Side-chain changes in a minibinder against a LytTR family regulator

The target is a LytTR family transcriptional regulator from Bacteroidota, or possibly one domain of it. The site lies in the C-terminal part of the chain and is formed mainly by strands and loops, with a short stretch of helix.

Target sequence: MKCIVIDDERIARQGLIEFIKEFDYLEIVGDYANAKLALANTQMESIDLIFLDIQMPSLNGLDFAKLISDHQIMIIFTTAFPEYALEGYQFNAVGYLLKPIFFDSFSQAVQKAKKLWDLSNPQEISSNHFFIRENGQMISIDMENLTYISGLQNYIELNMATGIRHLVHQTLKSIIEELPKNVFVQIHKSYIVNIRHISKIDGALLFIGNKSLPVSRDRRKNLLNLLQQM

Starting minibinder, 90 residues: SHEAEYIKNFVKHWYQNFLDEAIKYGERYKKTGNLFNLDSALKLIRALIKPIKENEWNEALKKIVKEYMKKATQQLKILEKAEAEAKARQ

Modelled complex:
Amino acid sequence: MKCIVIDDERIARQGLIEFIKEFDYLEIVGDYANAKLALANTQMESIDLIFLDIQMPSLNGLDFAKLISDHQIMIIFTTAFPEYALEGYQFNAVGYLLKPIFFDSFSQAVQKAKKLWDLSNPQEISSNHFFIRENGQMISIDMENLTYISGLQNYIELNMATGIRHLVHQTLKSIIEELPKNVFVQIHKSYIVNIRHISKIDGALLFIGNKSLPVSRDRRKNLLNLLQQM
Amino acid sequence: SHEAEYIKNFVKHWYQNFLDEAIKYGERYKKTGNLFNLDSALKLIRALIKPIKENEWNEALKKIVKEYMKKATQQLKILEKAEAEAKARQ
Repeated sequence: MKCIVIDDERIARQGLIEFIKEFDYLEIVGDYANAKLALANTQMESIDLIFLDIQMPSLNGLDFAKLISDHQIMIIFTTAFPEYALEGYQFNAVGYLLKPIFFDSFSQAVQKAKKLWDLSNPQEISSNHFFIRENGQMISIDMENLTYISGLQNYIELNMATGIRHLVHQTLKSIIEELPKNVFVQIHKSYIVNIRHISKIDGALLFIGNKSLPVSRDRRKNLLNLLQQM
Repeated sequence: SHEAEYIKNFVKHWYQNFLDEAIKYGERYKKTGNLFNLDSALKLIRALIKPIKENEWNEALKKIVKEYMKKATQQLKILEKAEAEAKARQ
């Protein structure tokens, strides 16, 4: 999610920026002291989420939200005054943060935005299919049936739940960029797994049905973090 | 034949990946004394050996399996000795 921060207070902007850095699915692309600067320096069509201060001297956040209402942009309002949270409720905002902003309330608002963004992203594989090139042919891969991927040099092997294997002239580094990162995780330099097909983890062994794969020690933390978000 | 060569190479690499990770976990145990690493190394090696014994692989894979069985057996001896020493320290 590409996000911007609009707040006339530098300390408040920096505090939000530091919290944003704790979330790997957030990419801050700009921070601005006012809405006019944001409009002048940002392509709003490319923005997924705005952290927006209600109380700004020239164009307040509620007026700005109304101005950009034709865009499909999620808004999290920030304010020092609880009465503005009631007014902001009418704008169907994703969240409202009362200053001073604590990490727990920030985290809850951002997690709600992530959930809504995942549901409303039509470019994600909602049909659970993507395309690969195998021997010059375009092959449709059903992600629900893709259990794990093995890599060896310039070749990968896509292992389907049906037992079908697709051999593709591609690297693990390349294919992982085309896969949803909330579903597919690299557990070893040679293996990417679909977390929905993991049947159990026992020490350094990861099981997909009766097939077992090794988990490298340096990748175990990222795997466990992703599993906790399910 | 060409497809069979790639399948053979992926099977060989599967054995090597288990062996390499088991060695890394065993070395981490030697450095840290953390029993999770010793337990993990043992599980990786035992999983590698067990499927070989029950596997119906074709003739083209028998040499590869024999080579990795020798390597896995050597690592199992090292790891079981370390496990016995760790148990004696309890």

All structures and binding outcomes here are computational estimates, and none has been measured. Each variant is made from, and compared with, the best design so far, called the parent.

The first variant changes binder phenylalanine 10 to tyrosine, in the first helix. The starting design has no reliable placement on the target, so the contacts of Phe10 are unknown. The variant ranks lower. It is no more reliably placed, which leaves the effect of the added hydroxyl unexplained.

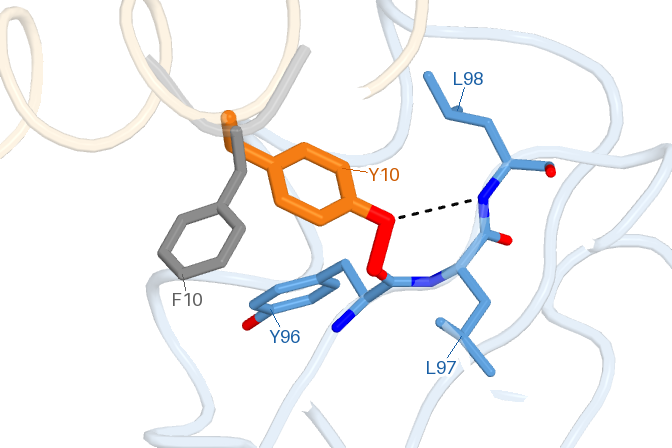
Phenylalanine 10 (gray) to tyrosine (orange), with the parent laid onto the variant's pose and target Tyr96, Leu97 and Leu98 in blue. In every panel, a dashed line is a polar contact in that particular model; a bond that most other predictions lack is treated as absent in the text.

One turn along, binder histidine 13, also without assignable partners, changes to lysine. This is predicted to be harmful. No dependable pose shows what the longer, positive side chain meets.

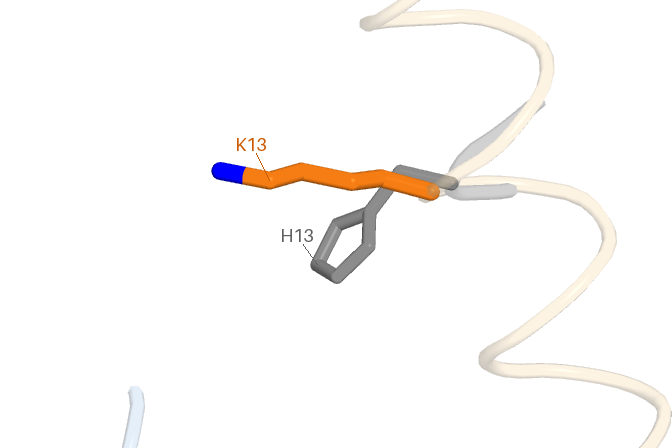
Histidine 13 to lysine, with the parent laid onto the variant's pose and no target residue close enough to draw.

Changing binder phenylalanine 18 to valine replaces a ring of unknown contacts with a small, branched side chain. The change is expected to hurt. Valine generally suits helices poorly, but the placement is too uncertain to support a specific cause.

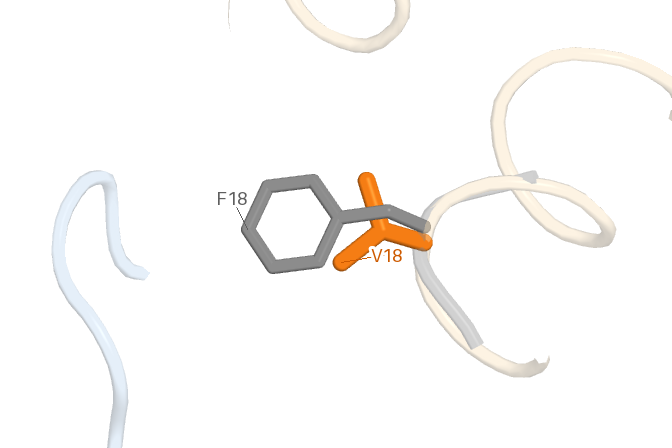
Phenylalanine 18 to valine, overlaid in the variant's pose, with no target residue nearby.

Next, binder tryptophan 14 changes to aspartate, putting a short acid in place of a large aromatic group. The variant ranks lower, and neither residue has trustworthy contacts to explain why.

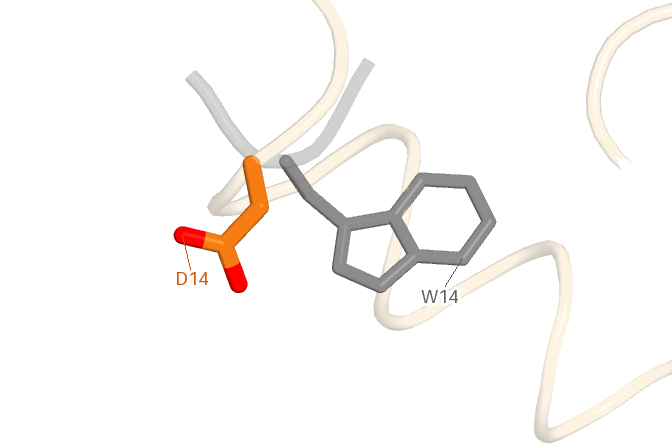
Tryptophan 14 to aspartate, overlaid in the variant's pose, with no target residue in drawing range.

Two changes to the still unplaced binder come together: tyrosine 6 to isoleucine and tryptophan 14 to asparagine. The pair is predicted to be deleterious. The pose stays unresolved, and the cost cannot be assigned to either change.

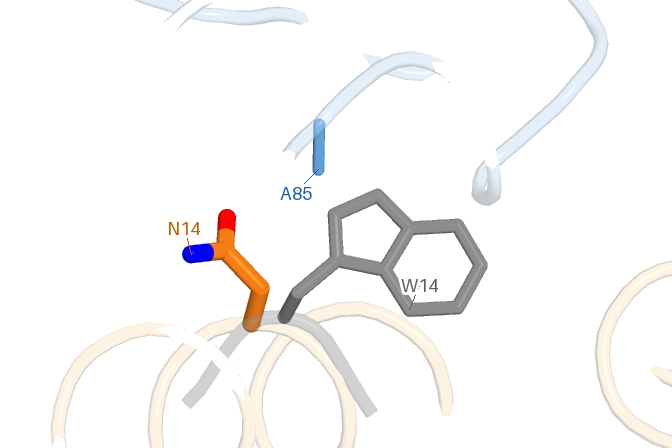
Tryptophan 14 to asparagine, overlaid in the variant's pose, with target Ala85.

Another variant changes binder phenylalanine 10, its partners still undefined, to the small, polar asparagine. This is expected to hurt, again with no settled pose to interpret. The starting design remains the parent.

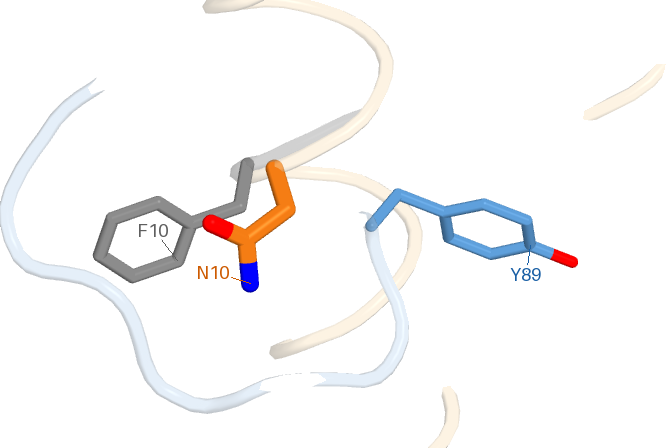
Phenylalanine 10 to asparagine, overlaid in the variant's pose, with target Tyr89.

Binder tyrosine 6, near the start of the first helix and without known contacts, now changes to leucine. The variant ranks higher and becomes the parent. It takes a definite position on the target, with Leu6 resting against target Tyr155. A compact, helix-friendly hydrophobic residue may fit beside that ring better than another tyrosine does. The earlier isoleucine came with a second change, so it offers no clean comparison.

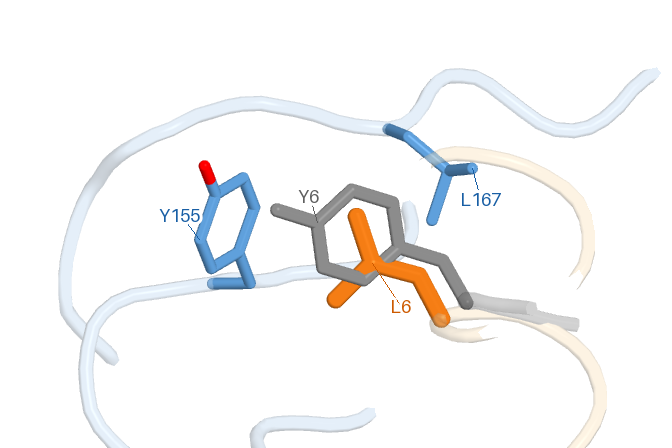
Tyrosine 6 to leucine, with target Tyr155 and Leu167.

The next variant changes binder phenylalanine 10 to methionine and tyrosine 25 to glutamate. Phe10 covers target Ser150, Gly151, Leu152, Tyr155, Ile156, Glu157 and Leu167. Tyr25, farther along the helix, lies against target Ala204 and Arg217 and hydrogen bonds to the Val215 backbone. The combination is predicted to be neutral and is not kept. Met10 retains target Gly151, Leu152, Tyr155 and Ile156, Glu25 forms a salt bridge with target Arg220, and binder Phe36 loses touch with target Gly203 and Arg220. The new charge pair may offset the lost packing, although the two changes cannot be separated.

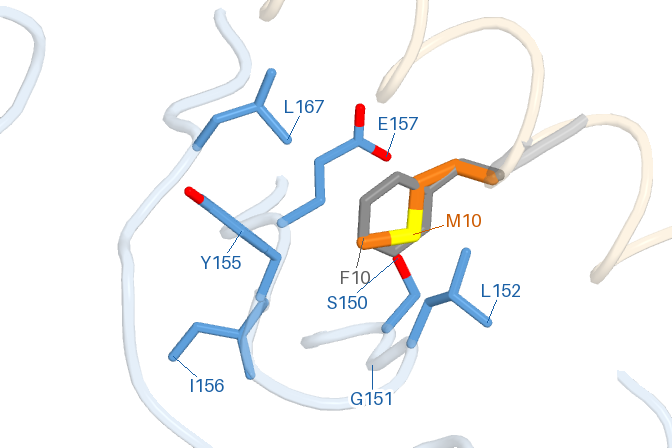
Phenylalanine 10 to methionine, with target Ser150, Gly151, Leu152, Tyr155, Ile156, Glu157 and Leu167.

Binder asparagine 9 to glutamine is paired with lysine 24 to aspartate, both in the first helix. Asn9 only grazes target Leu152, and Lys24 has no consistent partner. This variant ranks far higher, and both changes carry forward. Gln9 is as peripheral as before, while Asp24 forms a salt bridge with target Arg217. Binder Tyr25 and Ser40 gain hydrogen bonds to the backbone of target Arg217 and Ala204, respectively. Replacing a positive charge with a negative one near an arginine is a plausible reason, though neither change is tested alone.

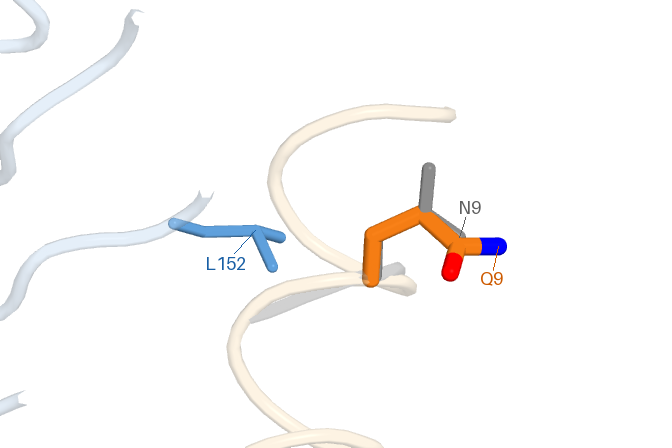
Asparagine 9 to glutamine, with target Leu152.

On this parent, binder phenylalanine 10 changes to glutamine and histidine 13 to tyrosine. Phe10 occupies its broad patch around target Leu152 and Tyr155, while His13 touches Leu152 and hydrogen bonds to target Ser190. Together the changes are predicted to be very harmful. Gln10 keeps only Leu152 and a hydrogen bond to target Glu157, and Tyr13 meets target Leu152 and Gln153 without the Ser190 bond. Binder Gln9 gains a hydrogen bond to Gln153, but binder His2 loses its bond to Tyr155, and binder Trp14 and Phe18 lose their contacts with target Ser212. Poorer coverage of the patch may unsettle the helix, with either change potentially responsible.

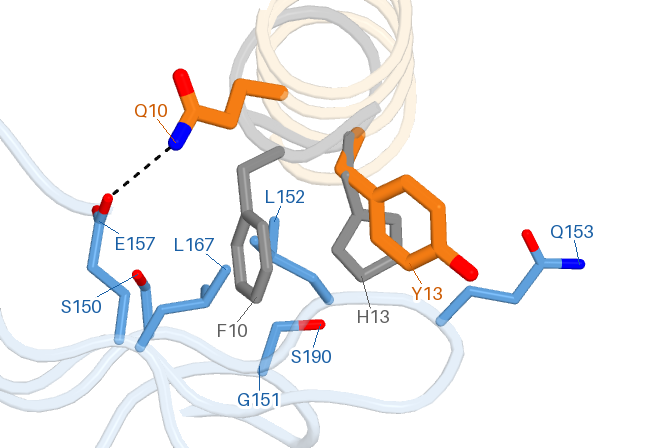
Phenylalanine 10 to glutamine and histidine 13 to tyrosine, with target Ser150, Gly151, Leu152, Gln153, Glu157, Leu167 and Ser190.

Near the binder's N-terminus, glutamate 3, which leans on target Leu167, changes to arginine. The variant ranks far lower and can no longer be placed reliably. The reversed charge or extra length may be at fault, but the Leu167 contact alone does not explain so large an effect.

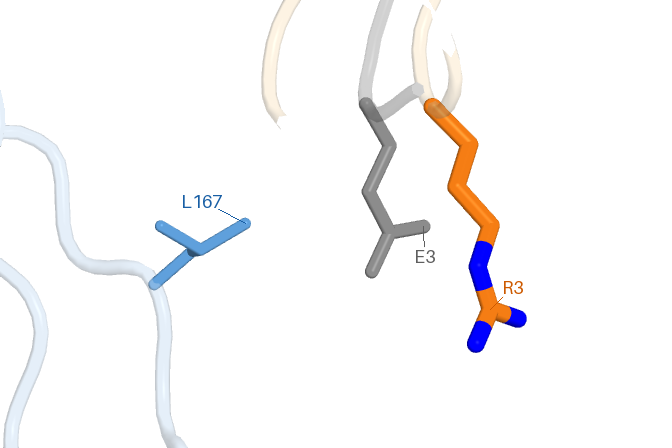
Glutamate 3 to arginine, with the variant laid onto the parent's pose beside target Leu167.

Binder aspartate 24, the salt-bridge partner of target Arg217, changes to tyrosine. This is predicted to be deleterious. The ring lies against Arg217, but neutral packing is probably a poor substitute for an opposite charge.

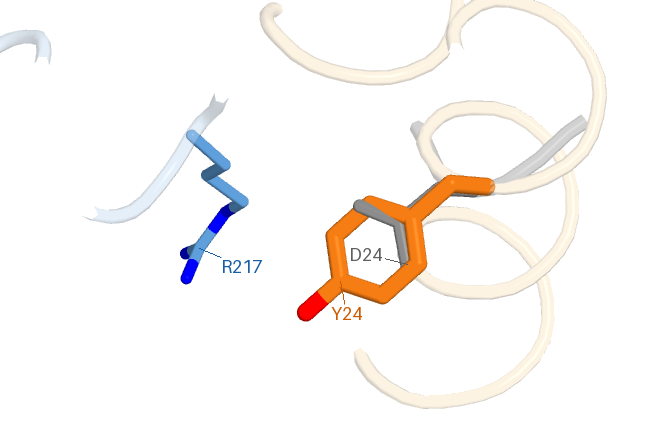
Aspartate 24 to tyrosine, with target Arg217.

Binder isoleucine 7, which just brushes target Leu167 from the first helix, changes to arginine. The change is expected to help and is kept. Arg7 forms a salt bridge with target Glu157, hydrogen bonds to the backbone of target Arg165, and runs alongside Arg165 and Leu167. Its long stem and charged tip apparently gain enough to outweigh the nearby positive charge of Arg165.

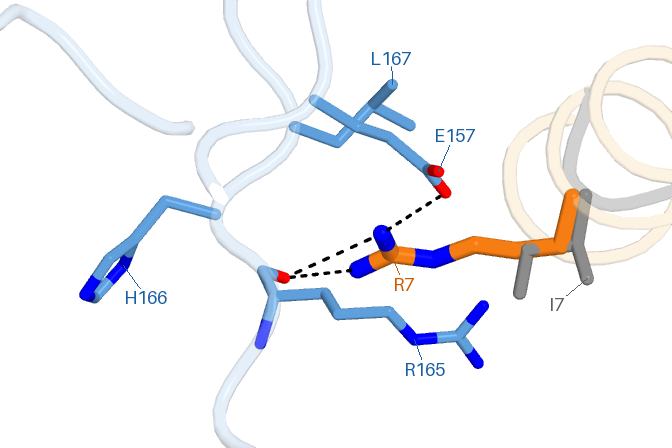
Isoleucine 7 to arginine, with target Glu157, Arg165, His166 and Leu167.

Midway along the same helix, binder tryptophan 14 changes to glutamate. Trp14 contacts target Tyr191 and Lys211 and hydrogen bonds to the Ser212 backbone. The change is predicted to be beneficial, giving a new parent. Glu14 trades those contacts for a salt bridge with Lys211. Binder Lys43 also reaches target Leu205, and the charge of binder Arg7 no longer sits close to that of target Arg165. Charge pairing seems to suit this spot better than bulk. Aspartate may have ranked lower earlier because it is shorter, or because that binder had no settled pose in which to use its charge.

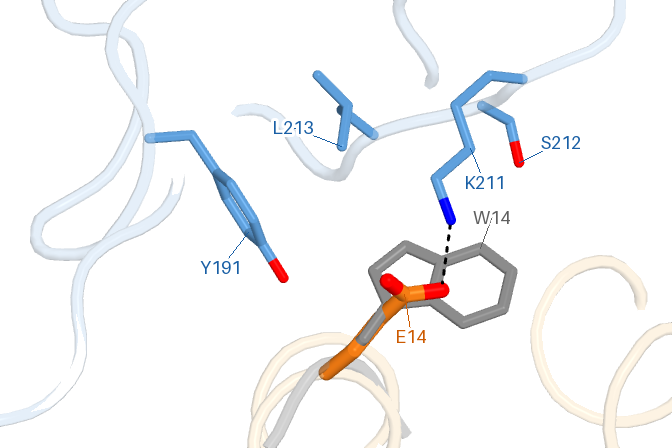
Tryptophan 14 to glutamate, with target Tyr191, Lys211, Ser212 and Leu213.

Binder glutamate 21 changes to tyrosine, two turns farther on. Glu21 hydrogen bonds to target His188 and nestles among His188, Pro214 and Ser216. The change is expected to hurt badly. Tyr21 touches the same residues plus target Val215, but the His188 bond is gone. So are the hydrogen bonds from binder Asn17 to target Ser190 and from binder Tyr25 to the Val215 backbone, while binder Arg7 leaves target Leu167 and nears the charge of Arg165. The bulky ring likely disturbs a closely fitted polar network.

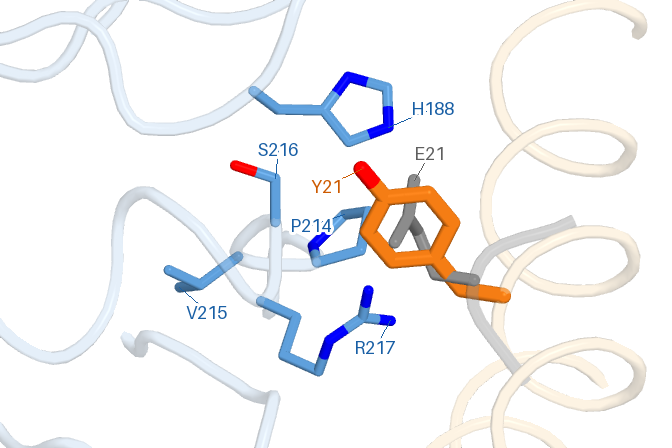
Glutamate 21 to tyrosine, with target His188, Pro214, Val215, Ser216 and Arg217.

Changing binder aspartate 24 to glutamate lengthens the acid paired with target Arg217 by one carbon. The variant ranks lower. Glu24 makes only glancing contact with Arg217, suggesting that the salt bridge depends on geometry as well as charge.

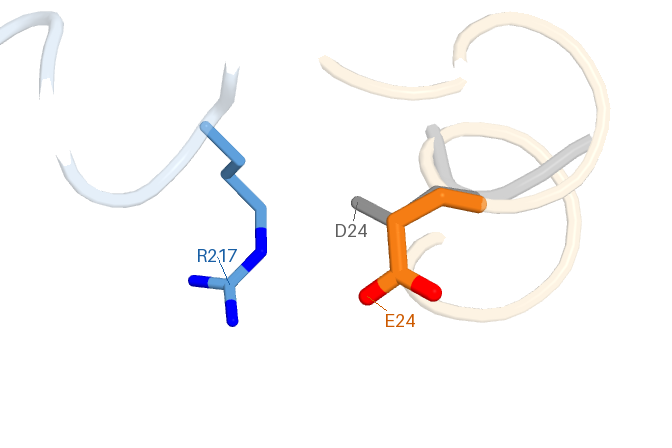
Aspartate 24 to glutamate, with target Arg217.

In the binder's second helix, phenylalanine 36, which sits against target Gly203 and Arg220, changes to isoleucine. This is predicted to be harmful. Ile36 makes no lasting target contact, probably because it lacks the ring's reach and flat face. Binder Arg7 again loses target Leu167 and approaches the charge of Arg165.

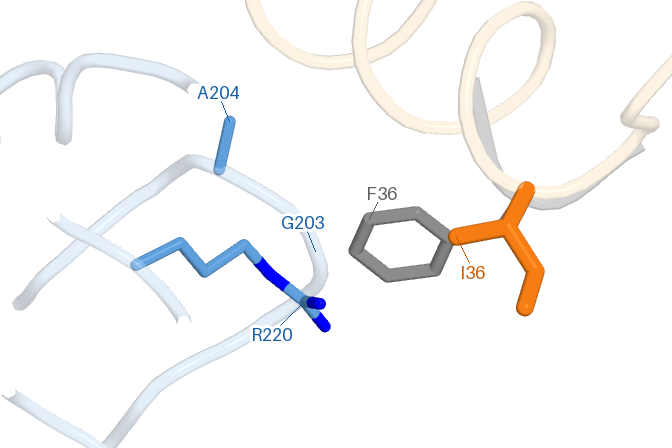
Phenylalanine 36 to isoleucine, with target Gly203, Ala204 and Arg220.

The best design is the variant that introduces Glu14, which also carries Leu6, Arg7, Gln9 and Asp24. It ranks far higher than the start, and its interface is predicted with confidence.

Final sequence: SHEAELRKQFVKHEYQNFLDEAIDYGERYKKTGNLFNLDSALKLIRALIKPIKENEWNEALKKIVKEYMKKATQQLKILEKAEAEAKARQ

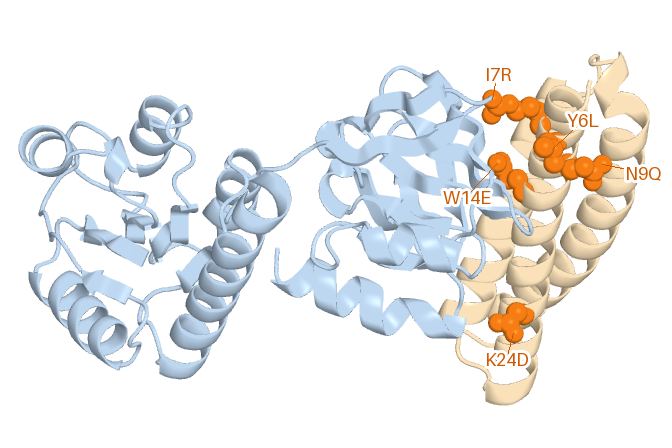
The final complex, with the target pale blue, the binder pale orange and side chains that differ from the start as orange spheres.

The predictions favor a binder whose first helix combines hydrophobic packing with well-placed charges. Near its start, they favor leucine at position 6 against target Tyr155 and Leu167, and phenylalanine at 10 over the patch around target Leu152, with methionine tolerated in one paired variant. The preferred charge pairs are binder Arg7 with target Glu157, binder Glu14 with target Lys211, and the short binder Asp24 with target Arg217.

In the modelled interface, binder His13, Asn17 and Glu21 form a hydrogen-bond network with target His188, Ser190 and Tyr191. Binder Phe18, Tyr25, Leu44 and Ala47 cover the surface around target Ala204, Leu205 and Pro214, binder Phe36 reaches target Gly203 and Arg220, and binder Lys43 pairs with target Asp202. Several of these positions are never varied alone, so their roles rest on the model's contacts. The predictions argue against arginine at 3, a bulky ring at 21, a longer acid or an aromatic at 24, smaller branched residues at 18 or 36, and more polar replacements for Phe10.